Minibinder variants against a PapB family protein

The target was an adhesin biosynthesis transcription regulatory protein of the PapB family, from Enterobacteriaceae.

Target sequence: MSTFPYPRNNFNTELSQLCMNGEHFSLLIEISPIRSKKTIMALKEYLVDGYSKQESCERNNVSISYFCLCLKKLNYTHSIVSALKYFYRE

Starting binder sequence: GEDENETPAEAFAGLEPNMTNAQLLALLERSQRAERRALRRLIDALGGSPELERLYDAFVEGQREFLADVEETFAEIDAAQ

Co-folded model of the target and the binder:
């Protein structure tokens, strides 16, 4: 039995500006705990559309602290999905 | 209030964009407790094992690191404002 790779090291690797397409983003959001429409739009503008964190937060009336918490949570979700890929290889 | 059947998603949904950093941290900890309950239930459903207990312990340690990272980020944001 292979050991499940624990993703704790991966949450230190932040998802970055303009790092994914809209379909990828939508799937990550769906399996994440994030449900605020304003926050989802701010995250999409940052990760998919390439706005800065500041611009995304201002455009959507989301505090930078809340945005950064949610971005870290989404990064954690992404790390779990990446680790799960191990079980579907080949 | 906190319910033993509350899912991680339900707990995290209590986080609102206008909360203070202290309120956000408190609700994040509540969400982490729900995650631990969910993982414990999964481990029990799988029959348990020493390997699964080590996974649980590693997960809890990862949660502590995540919380510390969030606290550091909030402090950096506050210092910049």
């Amino acid at each position: 039995m292979s050991t499940f790779p624990y993703p704790r090291n991966n949450f230190n690797t932040e998802l970055s500006q303009l790092c994914m397409n809209g379909e990828h983003f939508s799937l990550l959001i769906e399996i994440s705990p994030i449900r605020s429409k304003k926050t989802i739009m701010a995250l999409k503008e940052y990760l998919v559309d390439g706005y800065s964190k500041q611009e995304s937060c201002e455009r959507n009336n989301v505090s930078i602290s809340y945005f950064c918490l949610c971005l870290k949570k989404l990064n954690y979700t992404h790390s779990i999905v990446s680790a799960l890929k191990y079980f579907y290889r080949e | 209030g906190e319910d033993e059947n509350e899912t991680p998603a339900e707990a995290f949904a209590g986080l609102e964009p206008n909360m203070t950093n202290a309120q956000l941290l408190a609700l994040l900890e509540r969400s982490q407790r729900a995650e631990r309950r969910a993982l414990r239930r999964l481990i029990d459903a799988l029959g348990g094992s020493p390997e699964l207990e080590r996974l649980y312990d590693a997960f809890v340690e990862g949660q502590r690191e995540f919380l510390a990272d969030v606290e550091e980020t909030f402090a950096e944001i506050d210092a910049a404002q």

All structures and outcomes described here came from prediction rather than from measurement.

Mutant 1. The edit E65Q gave a binder predicted to be on par with the starting sequence, which remained the working design. In helix 3 of the binder, E65 had only grazed target R8 and F11, and the glutamine brushed the same pair along with target N9. Binder L28 lost its contact with target L69. The negative charge at position 65 appeared to contribute little in this setting.

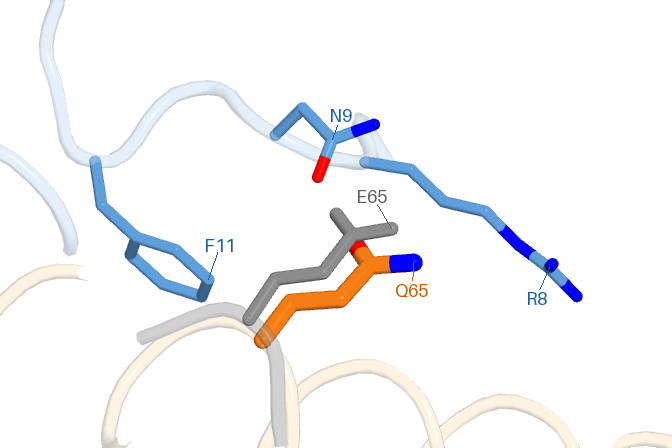
E65Q, with the old side chain in gray, the new one in orange, and target R8, N9 and F11 in blue. In every panel, a dashed line is a polar contact in that particular model; the text follows the consensus of the predictions, so the two can differ.

Mutant 2. Q63K left the binder's predicted hold on the target looser than that of the working design. Binder Q63, in helix 3, had made no lasting contact, whereas the lysine brought a positive charge close to target K73. The salt bridge from binder E35 to that lysine also disappeared. Repulsion between like charges probably disturbed a useful ion pair.

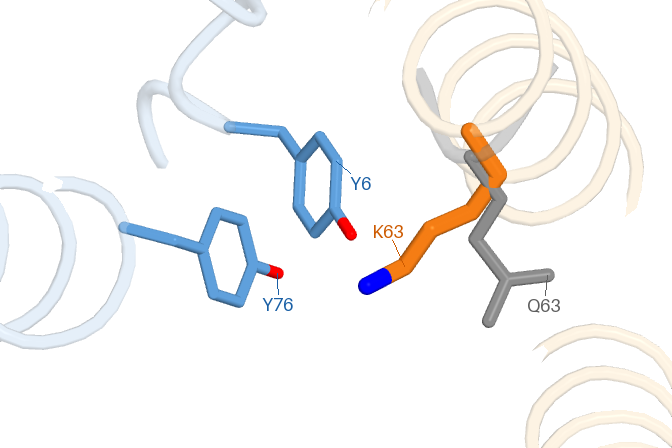
Q63K, shown with target Y6 and Y76.

Mutant 3. Given L24F, the mutant was expected to fall short of the working design in binding. Binder L24, in helix 2, had rested against target S65 and Y66, and with phenylalanine there the complex could not be modelled reliably. The larger, rigid ring may have fitted poorly against the target helix.

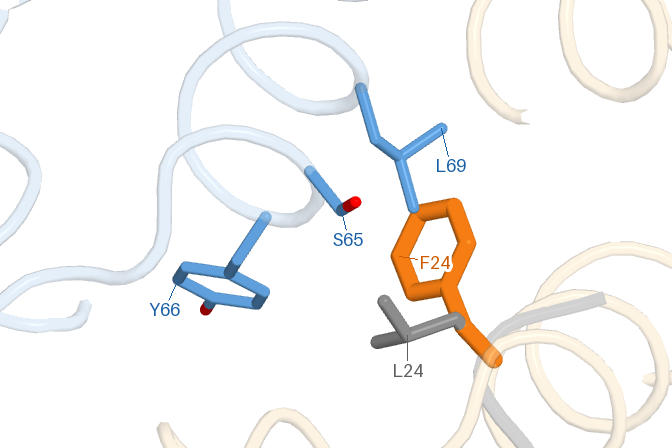
L24F laid onto the working design's pose, beside target S65, Y66 and L69.

Mutant 4. With G62I in place, the binder matched the working design in predicted binding. The glycine in binder helix 3 had lain just within reach of target R8 and F11, while the isoleucine settled against target Y6. This added nonpolar contact brought no evident benefit, and the edit was not kept.

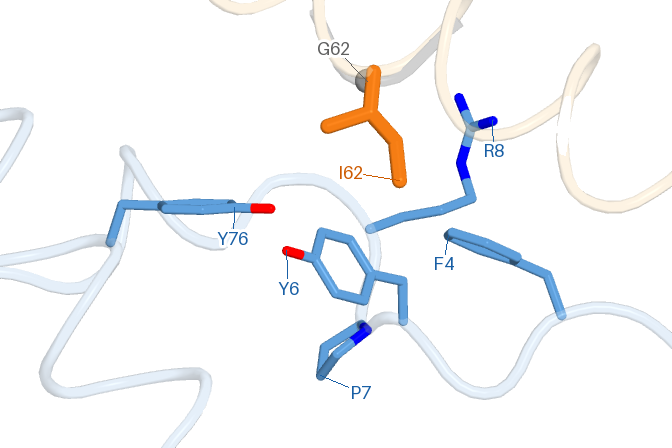
G62I among target F4, Y6, P7, R8 and Y76.

Mutant 5. Computed binding after I77N deteriorated sharply relative to the working design. Binder I77, near the end of helix 3, had packed against target I64 and C68, and the mutant had no dependable bound arrangement. A polar amide was presumably a poor substitute on this nonpolar patch, where it would give up water for little in return.

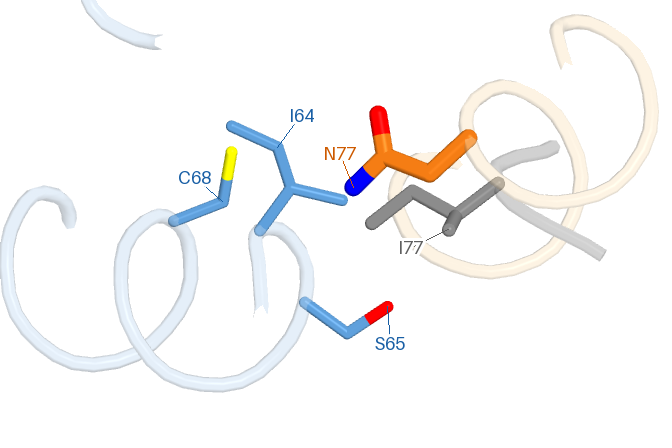
I77N next to target I64, S65 and C68.

Mutant 6. The edit E35Q gave a binder predicted to be far looser than the working design. From helix 2, binder E35 had formed a salt bridge with target K73, and after the edit the binder's placement became uncertain. Because glutamine keeps nearly the shape of glutamate, the result pointed to the negative charge as the property that mattered in this exchange.

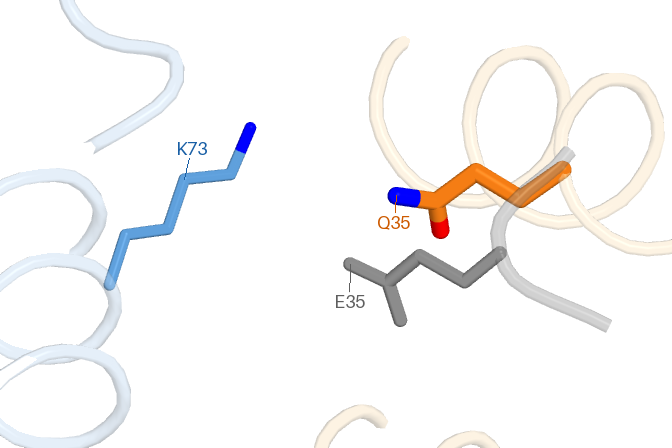
E35Q and target K73.

Mutant 7. I77Y left the modelled grip on the target much weaker than the working design's. No trustworthy pose showed what replaced the packing of binder I77 on target I64 and C68. Since both a small amide and a large phenol had fared badly, the site seemed to need a nonpolar side chain of moderate size.

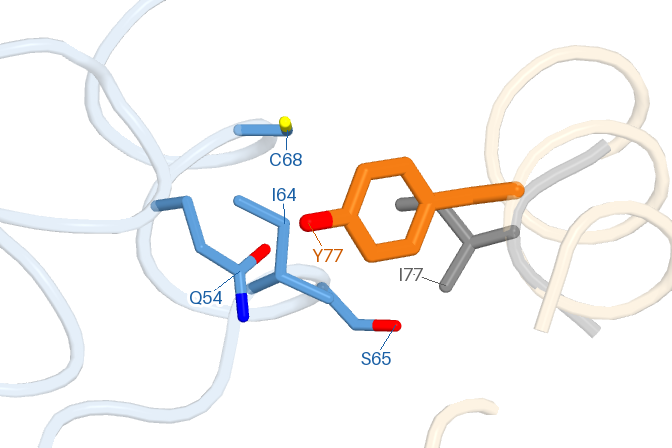
I77Y superposed on the working design's pose, with target Q54, I64, S65 and C68.

Mutant 8. Given A9L, the mutant was expected to equal the working design in binding. The alanine in binder helix 1 had scarcely reached target P33, and the longer leucine lay against it. Leucine suits the nonpolar ring of proline, but the contact was apparently too minor to matter, and the alanine stayed.

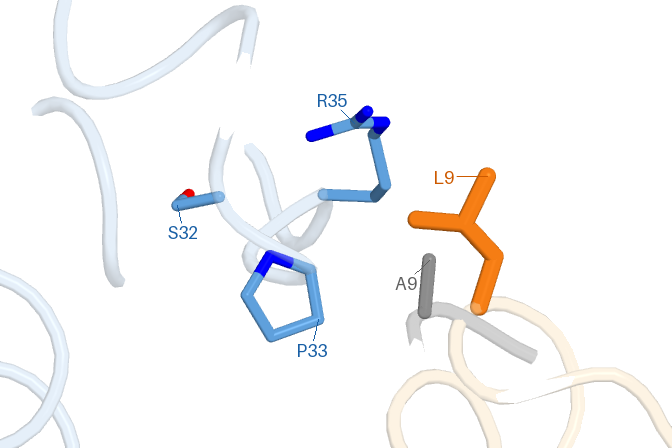
A9L beside target S32, P33 and R35.

Mutant 9. With E65W in place, the binder was predicted to perform about as well as the working design. The glutamate's faint contacts with target R8 and F11 gave way to an equally faint one with target N9, and binder F66 came away from target F11. The indole found no surface to cover. Like E65Q, this edit suggested a tolerant position and was not retained.

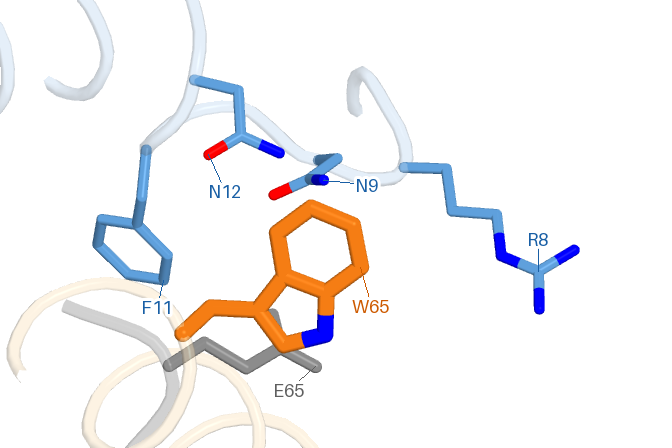
E65W with target R8, N9, F11 and N12.

Mutant 10. Predicted binding after E35W+A58L remained comparable to that of the working design, which was unchanged. Binder W35 gave up the salt bridge to target K73 and found no steady partner, while position 58 in helix 3 went from skimming target R8 to skimming target Y6. Binder L28 and F74 lost contact with target L69, as did binder F66 with target F11. The contacts did not explain why this was tolerated when E35Q was not. Either edit might have compensated, so the charge at position 35 was not an absolute requirement.

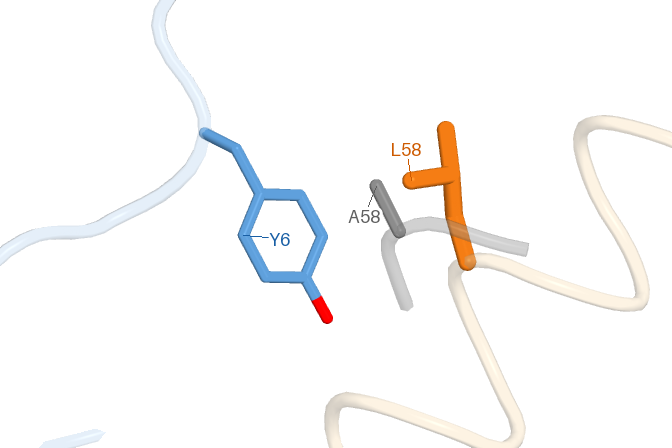
A58L near target Y6.

Mutant 11. The pair A58L+F66M gave a binder computed to be looser than the working design. Binder L58 now packed against target Y6. In helix 3, binder F66 had lain against target F11, K72 and K73; methionine kept the lysines but exchanged F11 for target Y76. Around it, binder L28 moved from target L69 to K73, binder S31 hydrogen-bonded to that lysine, and binder F59 met target Y76. Binder V70 left target L69, and binder T73 lost its hydrogen bond to target K72. Removing the ring may have unsettled the central packing, although F66M was never tested alone.

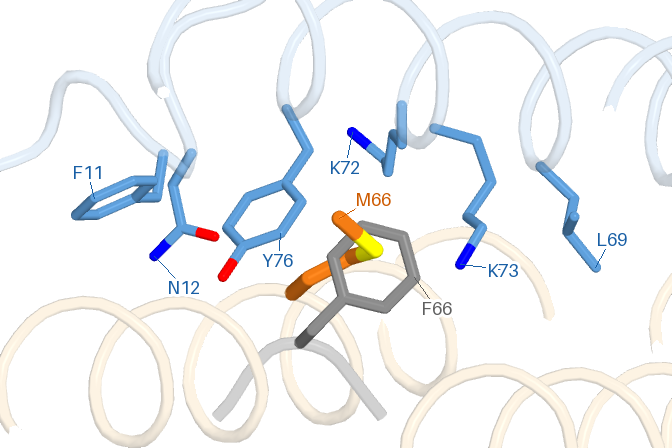
F66M among target F11, L69, K72, K73 and Y76.

Mutant 12. D69E left the predicted hold far looser than in the working design. Binder D69, in helix 3, had made a salt bridge with target K72, and the glutamate mutant could not be placed with confidence. The charge was conserved and the side chain was only a methylene longer, so the site probably depended on the short reach of aspartate.

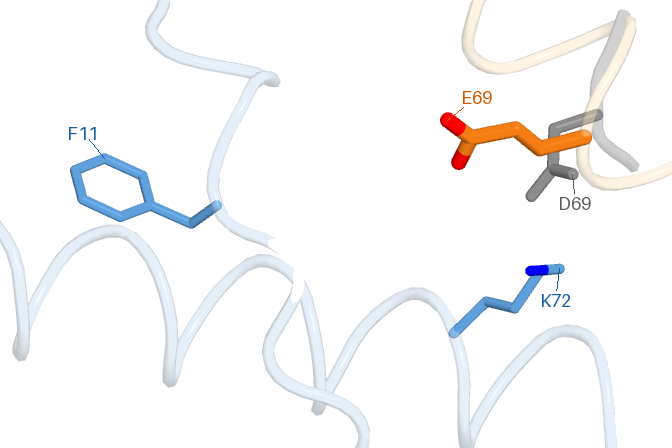
D69E beside target F11 and K72.

Mutant 13. Given L55W+F66Q, the mutant was expected to bind less well than the working design. In binder helix 3, L55 had only brushed target Y6, whereas F66 had covered parts of target F11, K72 and K73. No reliable pose emerged for the new side chains. A second setback on replacing binder F66 was consistent with a need for its nonpolar ring, but the tryptophan could have shared the blame.

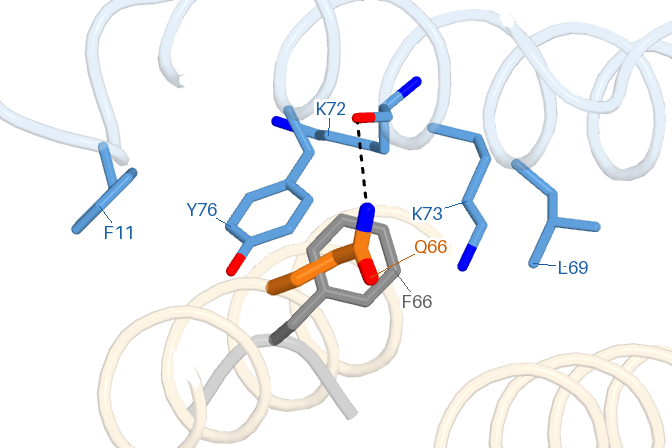
F66Q with target F11, L69, K72, K73 and Y76.

Mutant 14. With F12W+M19Q in place, the binder outperformed the working design in predicted binding, and both edits were carried forward. Binder F12, in helix 1, had touched target P33, I34, C70 and K73; the tryptophan kept these partners except C70 and reached target L69. Binder L15 gained contact with that leucine as binder L28 lost it. Binder position 19, in a loop, had no steady contact before or after. The broader aromatic ring was therefore the likelier cause, though the edits were not separated.

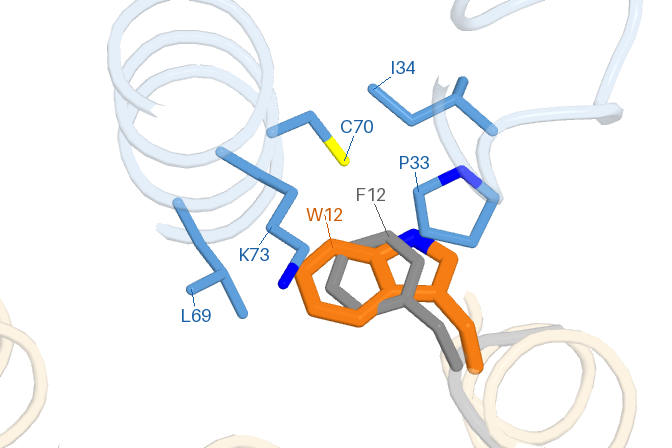
F12W among target P33, I34, L69, C70 and K73.

Mutant 15. Modelled binding after E16Q improved over the new working design, and the edit was kept. This binder loop residue only grazed target Y66, whether as glutamate or glutamine, while binder L28 regained its contact with target L69. Removing the charge may have let the loop sit more favorably, but the local contacts offered no clear explanation.

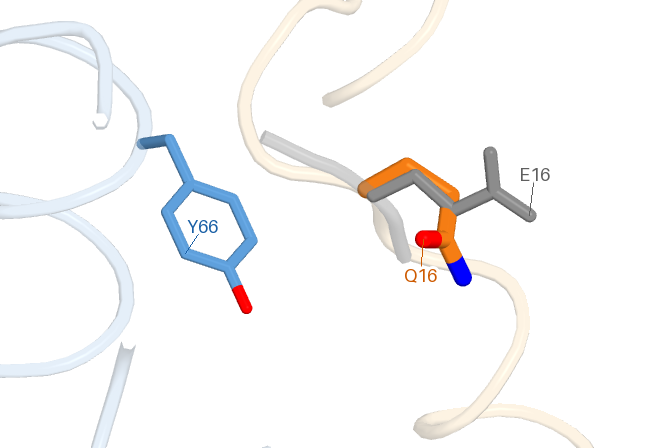
E16Q near target Y66.

Mutant 16. The pair L55A+D69K gave a binder predicted to be looser than the working design. Binder A55 lost the leucine's slight touch on target Y6. Binder D69 had packed against target F11 and K72 and paired with the lysine's charge, whereas K69 merely skirted target N12 and K72. A new contact between binder T73 and target C68 did not make up the difference. Loss of the salt bridge was the most plausible cause, although L55A might have contributed.

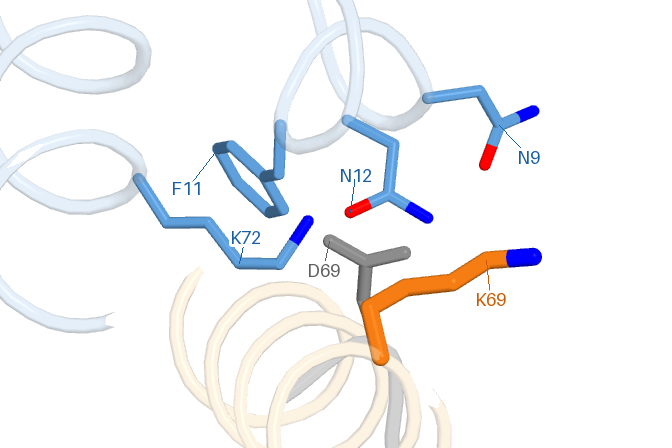
D69K with target N9, F11, N12 and K72.

Mutant 17. L15R+L24V left the computed hold much weaker than the working design's. Binder L15, in the loop, had rested on target L69, and binder L24 on target S65, Y66 and L69. The mutant yielded no credible bound structure. One edit put a charge beside a nonpolar surface and the other shortened a side chain covering it, so either or both could have done the damage.

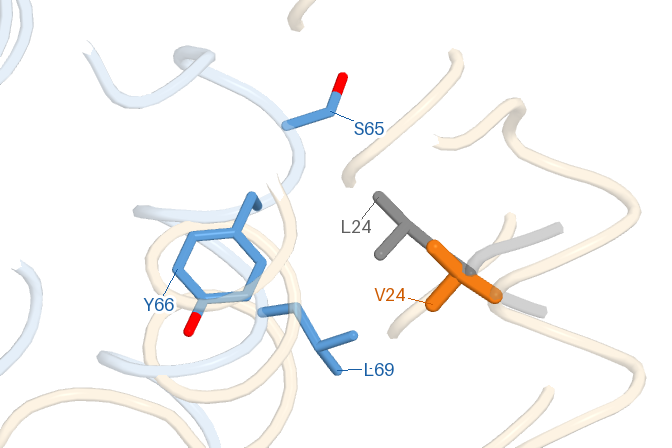
L24V in the mutant laid onto the working design's pose, with target S65, Y66 and L69.

Mutant 18. Given S31Y, the mutant was expected to surpass the working design in binding, and the edit was adopted. The serine in binder helix 2 had no steady partner. Tyrosine reached target P33 and K73, packing against both and hydrogen-bonding to the lysine, while binder W12 lost contact with target L69 and C70. A phenol can offer its ring to proline and to the lysine's hydrocarbon stem, and its hydroxyl to the amino group, which probably outweighed the loss.

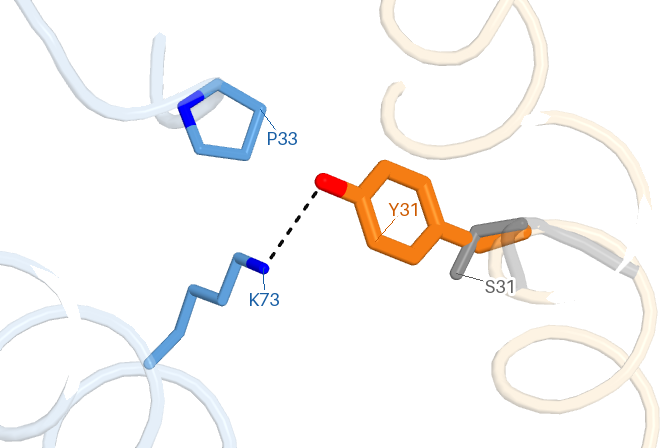
S31Y beside target P33 and K73.

The best design overall carried F12W+E16Q+M19Q+S31Y. It was predicted to bind far better than the starting sequence, and its interface was modelled with confidence.

Final binder sequence: GEDENETPAEAWAGLQPNQTNAQLLALLERYQRAERRALRRLIDALGGSPELERLYDAFVEGQREFLADVEETFAEIDAAQ

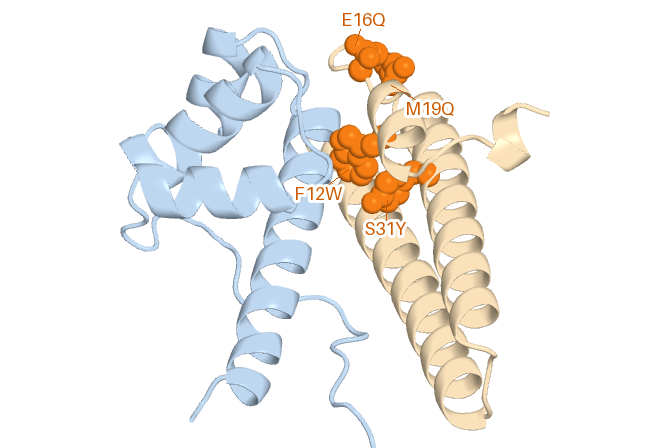
The whole final complex, with the target in pale blue, the binder in pale orange, and the side chains that differ from the start as orange spheres.

The predictions favored a binder that covered the target helix from I64 to K73 with well-fitted nonpolar side chains. Binder L15, L24, L28, F66, V70 and F74 gathered around target L69, and binder I77 covered target I64, S65 and C68. Leucine at binder position 24 and isoleucine at 77 were preferred to the alternatives tried, while the case for L15 and F66 rested on paired edits. At the start of that helix, binder N21 hydrogen-bonded to target S65, and the backbone of binder P17 to target S63. Beside target P33 and K73, large aromatic residues were favored: tyrosine at binder position 31 and, probably, tryptophan at 12.

The target's lysines were best met by acids, with aspartate at binder position 69 for target K72, aided by a hydrogen bond from binder T73, and glutamate rather than glutamine at 35 for target K73. In the binder loop, by contrast, glutamine was preferred to glutamate at 16. Extra bulk at binder positions 9, 62 and 65 brought no predicted gain, and the retained E65 formed a salt bridge with target R8 in the final model. The changes to avoid, on these predictions, were positive charge near the target's lysines, a longer acid at binder position 69, and polar or oversized replacements in the nonpolar center of the interface.